Scientist: The target is the flagellar secretion chaperone FliS from Litorivicinus lipolyticus.

Target sequence: MTQTNDSGVAHVTGTLAAKAYSNVNVSSQSGASKSRLILMLLDGALARMGAGEAAIQRKDFEAKATNLTRAMDITLALKASLDMESGGKLARNLKNVYDFVERTLLLVIARNDLEKLAQCRLHLNTIREGWVTVVDSELNPG

Starting binder sequence: MKDIFKAFEAFFEHIARLEDSIEKYKEEGDEEAVEEYEEILEAYKGIFEELLEYLEKKLEKEE

Here is the predicted structure of the unmutated complex.
Amino acid sequence: MTQTNDSGVAHVTGTLAAKAYSNVNVSSQSGASKSRLILMLLDGALARMGAGEAAIQRKDFEAKATNLTRAMDITLALKASLDMESGGKLARNLKNVYDFVERTLLLVIARNDLEKLAQCRLHLNTIREGWVTVVDSELNPG
Amino acid sequence: MKDIFKAFEAFFEHIARLEDSIEKYKEEGDEEAVEEYEEILEAYKGIFEELLEYLEKKLEKEE
């Protein structure tokens, strides 16, 4: 696959988010804006998974479907934002994790499997924590 | 430094949990789950390595 670095937006090479998620469309050309959007999406997905877990526990299956479908939509948005052509191994590894979360959420919806839902939350939270570390280093080194 | 420790602690804990899950699936004879979880484990190790390399290069501050 031929790489391209003319995405129609000024190339921002100073942040990891700009490289891994170059398909995020924001009005700012700063990588910091892309980094914050990625964190907001991760937090949103995690919040929806938490609401879905609570819904399963109280047997509110309509709320489960609503919240877990929204979590899946957010995970799809994170995956769609990846630059598979120029994002390298990081983008590929992130895609593999997001694919796993999507497959596993379908099983949670079908089976109300709280252990698998906890695994999905752990996956996204682990990525989130790593991403926070990177963002902090880009904005406030040392 | 605190944020780095917290983030990597989460990675270490998650990797250990994945390794435990893989061992459980091996004992249960669930070969599909073993293969799937081993693939995810490798993805996480790769993500961790990429994040560390990025942070190390940034801290070196070569001109």

Colleague: All structures and effects on binding discussed here are computed, and none has been checked by experiment.

Scientist: What does Leu55Phe do in the binder's second helix?

Colleague: It is predicted to leave binding about the same. Neither the starting design nor this one settles into a reliable position on the target, so there are no contacts to compare. The larger, aromatic side chain brings no evident advantage, and the starting design remains the parent, the best so far and the one that receives the next change.

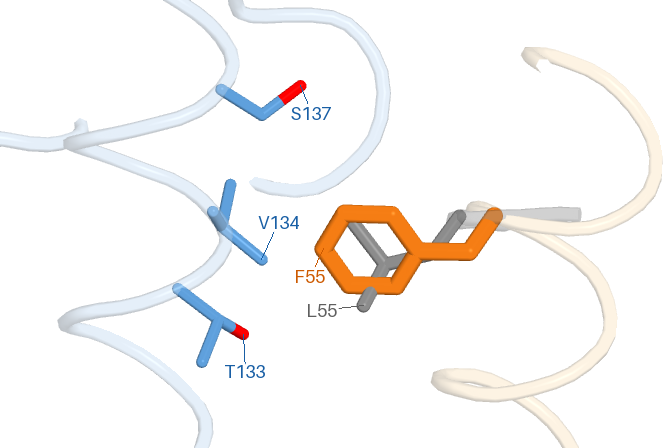
Leu55Phe is shown with target Thr133, Val134 and Ser137, with the old side chain in gray, the new one in orange and the target's residues in blue. Here and below, any dashes link polar atoms that lie close in one sampled model; the description keeps to bonds found in a majority of the models.

Scientist: And Leu51His, in the same helix?

Colleague: That design is a poorer predicted binder, so Leu51 stays. Histidine puts a polar ring in place of a hydrophobic side chain, which can be costly if the position is buried. With the placement uncertain both before and after, though, no contact explains the result.

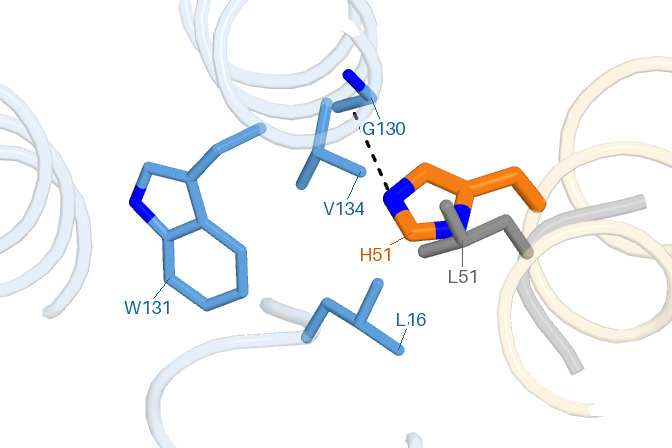
Leu51His is shown with target Leu16, Gly130, Trp131 and Val134.

Scientist: How about Ile4Val/Tyr37Trp, with a change in each helix?

Colleague: The pair is predicted to diminish binding and is dropped. Valine shortens a side chain near the start of the first helix, while tryptophan enlarges a ring in the second and removes its hydroxyl. There is still no dependable picture of the complex, and either change could be responsible.

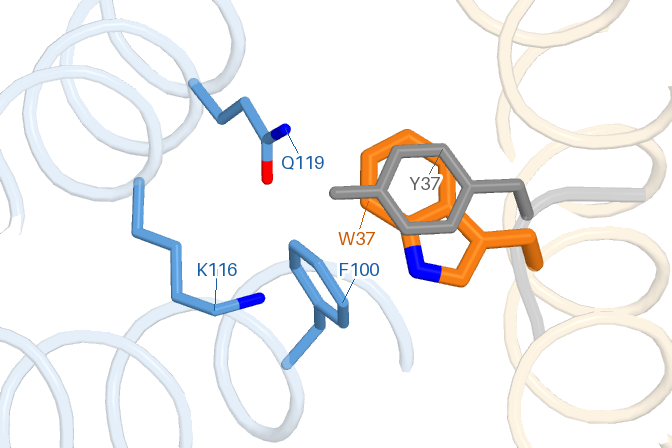
Tyr37Trp is shown with target Phe100, Lys116 and Gln119.

Scientist: What happens with Ile40Leu, in the second helix?

Colleague: It is predicted to boost binding, and this design becomes the parent. The binder now takes a well-defined position, with Leu40 resting against the target's Phe100 and His123. Leucine has the same size as isoleucine but branches farther from the backbone and is more comfortable in a helix. That shape may fit better against the target's rings, although there are no reliable Ile40 contacts for comparison.

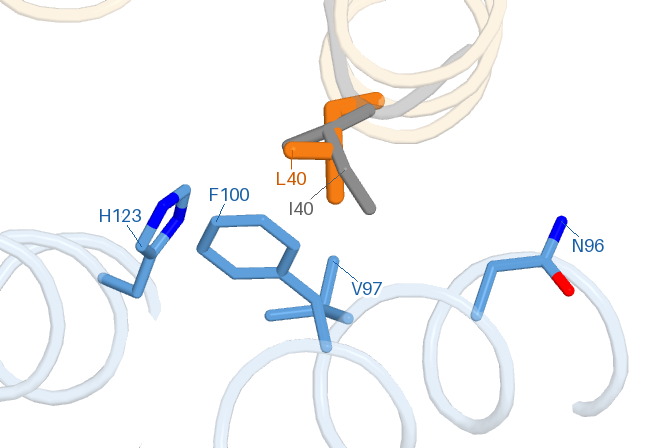
Ile40Leu is shown with target Asn96, Val97, Phe100 and His123.

Scientist: What about Glu62Asn, near the binder's C-terminus?

Colleague: The change is predicted to be harmless but no real help, so the parent keeps Glu62. Both side chains lie against Pro141 and Gly142 at the very end of the target. Chain ends are often mobile, which may be why losing the charge and some length matters so little.

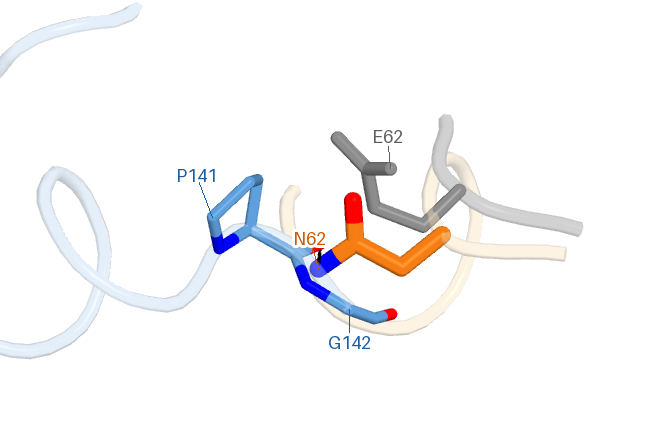
Glu62Asn is shown with target Pro141 and Gly142.

Scientist: Suppose the isoleucine in the middle of the second helix changes, with Ile47Leu.

Colleague: That is predicted to diminish binding sharply, and Ile47 is retained. In the parent it nestles against the target's Leu90, Asn93 and Leu94, whereas with leucine the whole binder loses its well-defined placement. Size and hydrophobicity are essentially unchanged, so this patch probably depends on isoleucine's branching. The same swap that suits position 40 has the opposite effect here.

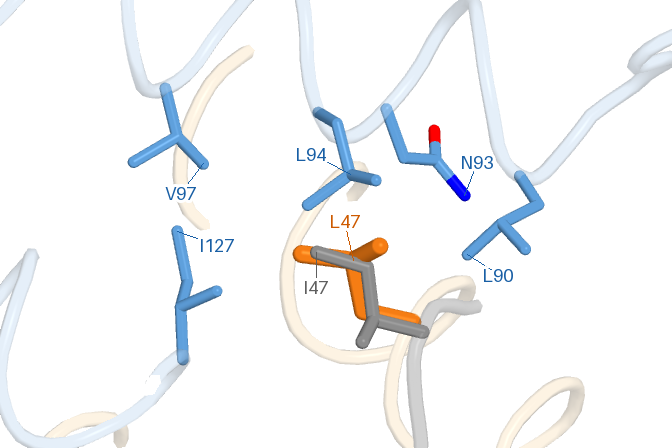
Ile47Leu is shown with target Leu90, Asn93, Leu94, Val97 and Ile127.

Scientist: What comes of Ile4Phe, in the first helix?

Colleague: Predicted binding hardly moves, and the parent stands. Ile4 leans on the target's Thr133, while the phenylalanine only grazes it. A larger side chain does not necessarily make more contact, and this spot at the edge of the interface seems to contribute little.

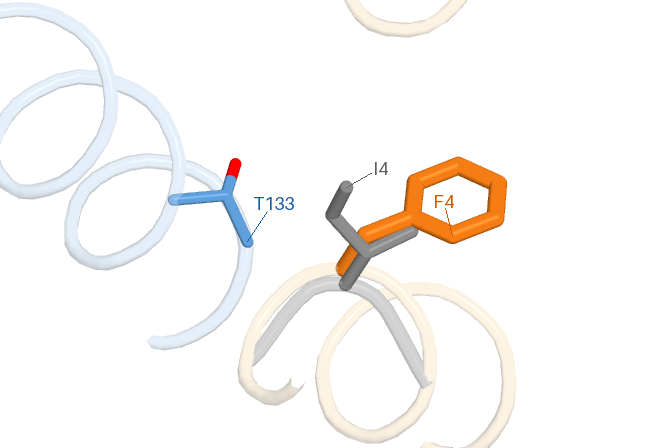
Ile4Phe is shown with target Thr133.

Scientist: And Leu51Pro/Tyr54Ala, both in the second helix?

Colleague: Together they make a far poorer predicted binder, and neither is kept. In the parent, Leu51 sits against the target's Gly130. Tyr54 contacts the target's Thr15, Leu16 and Val134, and hydrogen bonds to Ser137, Glu138 and the backbone of Gly14. After the changes, the binder cannot be placed reliably. Alanine lacks both the ring and the hydroxyl of tyrosine, while proline lacks the backbone NH that a helix needs for hydrogen bonding. Either could be enough to explain the loss.

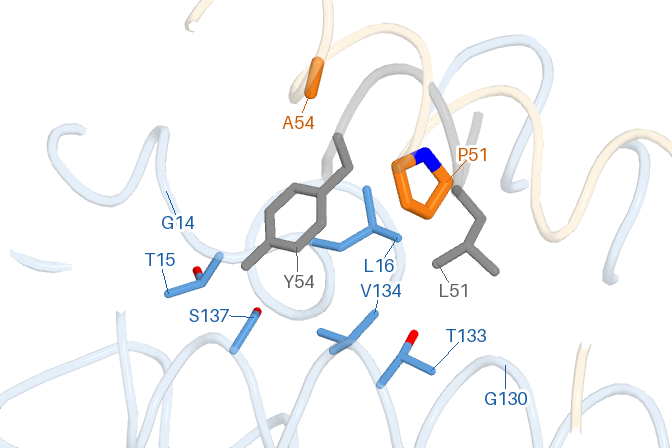
Leu51Pro/Tyr54Ala is shown with the variant laid onto the parent's pose, beside target Gly14, Thr15, Leu16, Gly130, Thr133, Val134 and Ser137.

Scientist: How does Ile47Phe fare?

Colleague: It is predicted to be very harmful, so isoleucine stays again. The fit against the target's Leu90, Asn93 and Leu94 gives way to an uncertain arrangement of the whole complex. Since both the equally sized leucine and the larger phenylalanine do badly, the likely requirement is a particular shape, with hydrophobicity alone being insufficient.

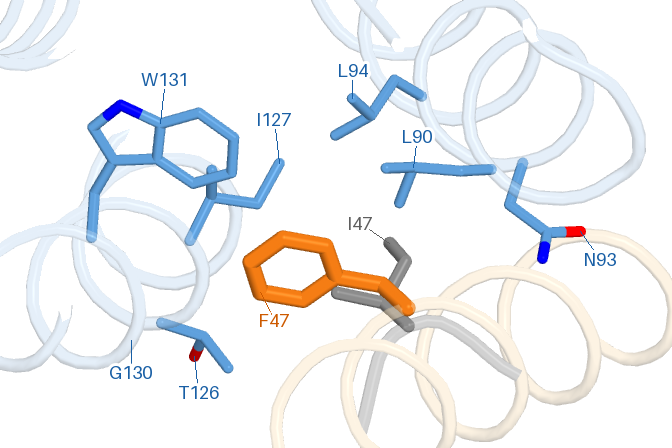
Ile47Phe is shown with target Leu90, Asn93, Leu94, Thr126, Ile127, Gly130 and Trp131.

Scientist: What is the effect of Tyr44Phe, one helical turn earlier?

Colleague: This is a better predicted binder, and it takes over as the parent. Tyr44 lies against the target's Val97, His123 and Thr126, and hydrogen bonds to both the side chain and backbone of His123. Phenylalanine keeps the ring contacts and gives up those bonds. Meanwhile, the binder's His14 switches its hydrogen bond from the target's Thr126 to His123, and the binder's Arg17 comes into contact with the target's Leu122.

Scientist: How can removing hydrogen bonds help?

Colleague: A buried hydroxyl has to shed its water, and its new bonds may not repay that cost. A plain ring may suit this partly hydrophobic surface better, while leaving the target's His123 available to the first helix.

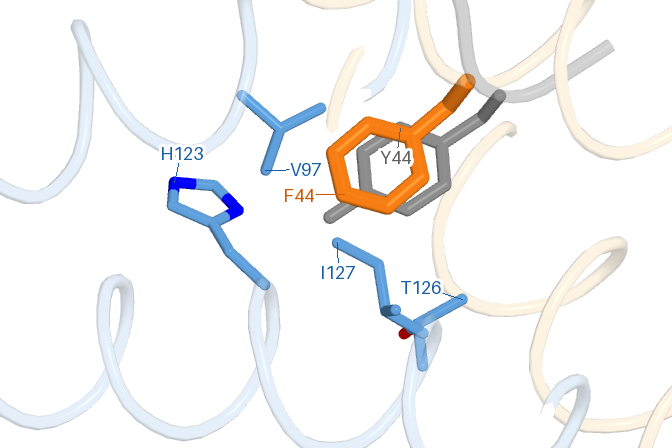
Tyr44Phe is shown with target Val97, His123, Thr126 and Ile127.

Scientist: What about Glu36Met, near the start of the second helix?

Colleague: It is predicted to be harmful, and Glu36 is kept. The glutamate both touches the target's Phe100 and forms a salt bridge with its Arg103. Methionine preserves the contact with the ring but has no charge to offer the arginine. A new salt bridge appears between the binder's Glu50 and the target's Lys19, yet it apparently does not make up for the one lost.

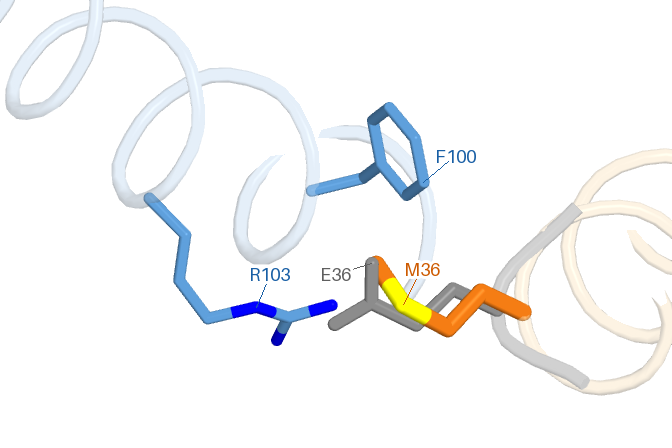
Glu36Met is shown with target Phe100 and Arg103.

Scientist: And Ala43Ser, farther along that helix?

Colleague: The prediction is that it boosts binding, making this design the parent. Like alanine, serine rests against the target's Asn93, but it also hydrogen bonds to Asn96. The binder's Glu39 gains contact with Asn96 too. A small hydroxyl seems well suited to these polar amides, since it supplies a bonding partner with little added bulk.

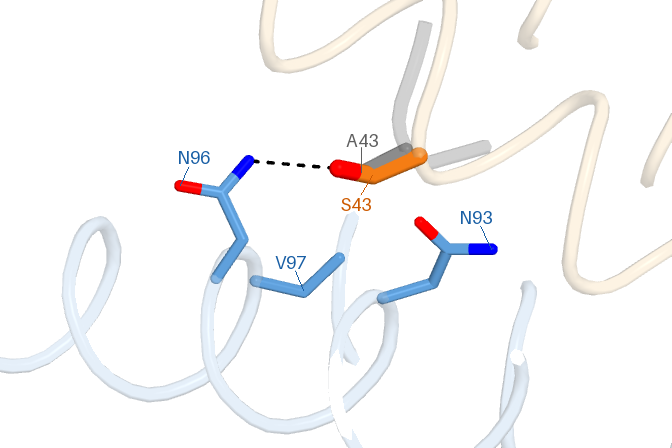
Ala43Ser is shown with target Asn93, Asn96 and Val97.

Scientist: What happens with Phe11Leu/Tyr54Arg?

Colleague: The combination is predicted to diminish binding greatly and is not carried forward. In the parent, Phe11 in the first helix presses against the target's Thr126. Tyr54 meets the target's Leu16 and Val134 and hydrogen bonds to Ser137 and Glu138. With both rings replaced, the binder has no dependable placement. Arginine can hydrogen bond, but it is flexible and charged, and may cover hydrophobic residues poorly. Both designs lacking Tyr54 do badly, though each carries another change, so its own share is unresolved.

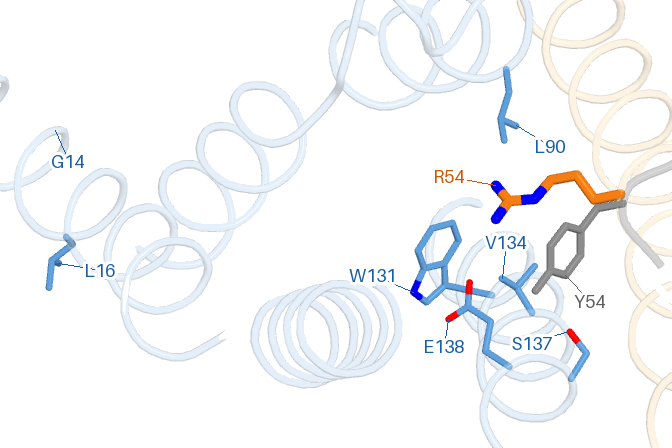
Tyr54Arg is shown with target Gly14, Leu16, Leu90, Trp131, Val134, Ser137 and Glu138.

Scientist: How does Lys2Glu/His14Asn work out in the first helix?

Colleague: The pair is predicted to be helpful, and both changes enter the parent. Position 2 makes no lasting contact with the target as either residue. At position 14, asparagine keeps histidine's contacts with the target's Leu122 and Thr126 and its hydrogen bond to His123, though it no longer lies snugly against His123. New contacts form from the binder's Ala10, Leu18 and Tyr54 to the target's Thr126, His123 and Ser137, respectively.

The smaller amide may let the helix settle more closely, and glutamate near an N-terminus can stabilize a helix. Because the changes come together, neither can be given the credit.

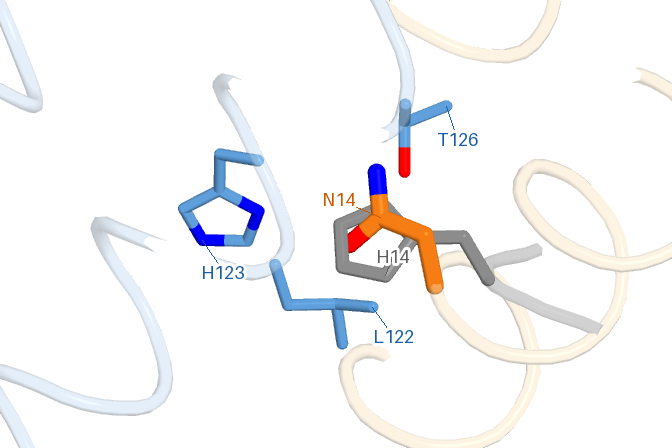
His14Asn is shown with target Leu122, His123 and Thr126.

Scientist: What does Tyr25Phe/Lys61Ala do?

Colleague: It makes no real difference to predicted binding, so the parent is unchanged. Tyr25, late in the first helix, only brushes the target's Lys116, and phenylalanine makes no consistent contact. Position 61, at the end of the second helix, has no regular partner on the target either way. Both seem too peripheral to matter much.

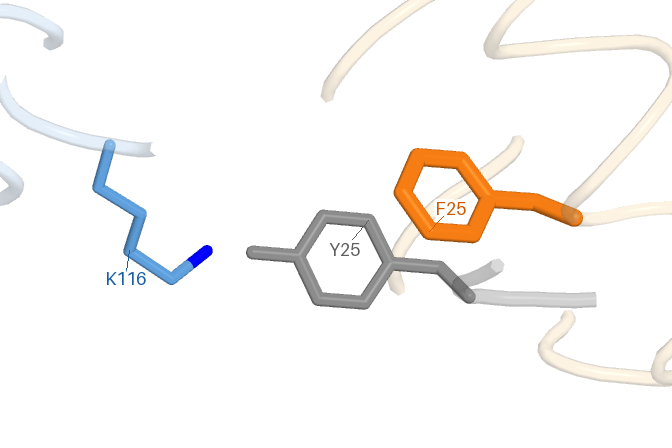
Tyr25Phe is shown with target Lys116.

Scientist: And Glu62Asn on the current parent?

Colleague: Once more it is predicted to be harmless, with no clear gain, and it is left out. Here Glu62 has no persistent contact with the target, and asparagine just skims its Gly142. That agrees with the earlier suggestion that this end of the binder contributes little.

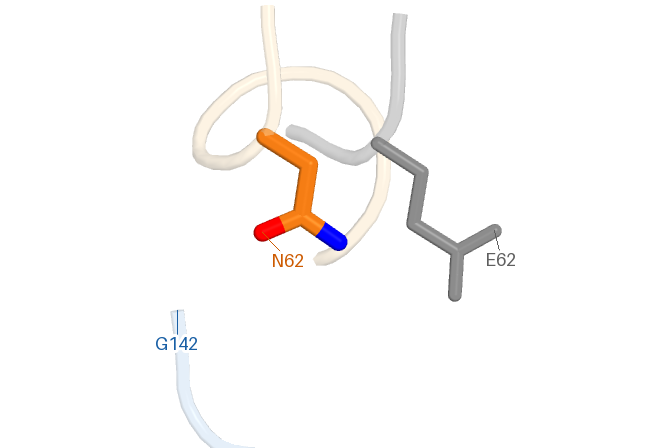
Glu62Asn is shown with the old binder laid onto the new pose, beside target Gly142.

Scientist: What about Ser21Lys/Leu51Met?

Colleague: That design is a much poorer predicted binder, so the parent stays. Ser21, in the first helix, has no stable contact with the target, whereas lysine forms a salt bridge with its Glu115 and lies against its Gln119. Leu51 lightly touches the target's Gly130 and Thr133, while methionine sits more firmly on Gly130. The binder's Tyr54 loses its close fit against the target's Ser137.

The contacts do not readily explain so large a drop, and they show that an added salt bridge is no guarantee of improvement. Every design replacing Leu51 fares worse, but here the lysine could also be responsible.

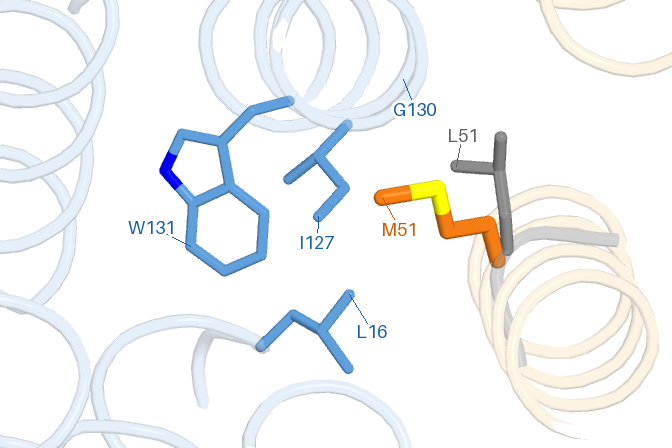
Leu51Met is shown with the old binder laid onto the new pose, beside target Leu16, Ile127, Gly130 and Trp131.

Scientist: Which design is best overall?

Colleague: The one carrying Lys2Glu/His14Asn/Ile40Leu/Ala43Ser/Tyr44Phe. It is a far better predicted binder than the starting design, and its interface is modeled with confidence.

Final binder sequence: MEDIFKAFEAFFENIARLEDSIEKYKEEGDEEAVEEYEELLESFKGIFEELLEYLEKKLEKEE

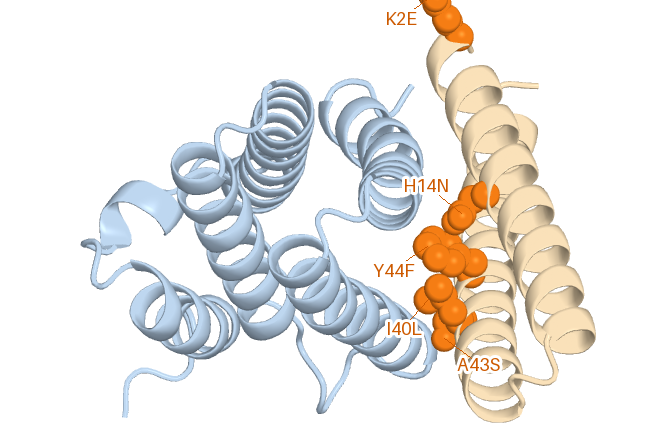
The whole final complex is shown with the target in pale blue, the binder in pale orange and the side chains that differ from the start as orange spheres.

Scientist: So what does this target want from a binder?

Colleague: The predictions favor a precisely shaped hydrophobic stripe along the binder's second helix. Leu40 meets the target's Val97, Phe100 and His123. The plain ring of Phe44 covers Val97, His123, Thr126 and Ile127, and the branched Ile47 fits against Leu90, Asn93 and Leu94.

Around that stripe, they favor polar groups with matching partners: an acidic Glu36 for the target's Arg103, and a small hydroxyl at Ser43 for its Asn96. Tyr54, which contacts the target's Val134 and hydrogen bonds to its Ser137, looks worth keeping. So do Phe11 against the target's Thr126 and Asn14 bonding to its His123, although the evidence for these positions comes from paired changes.

The predictions argue against leucine or phenylalanine at position 47, an uncharged methionine at 36, and replacing Leu51, especially with a helix-breaking proline. The changes tried at binder positions 25, 55, 61 and 62, like phenylalanine at 4, offer little expected gain.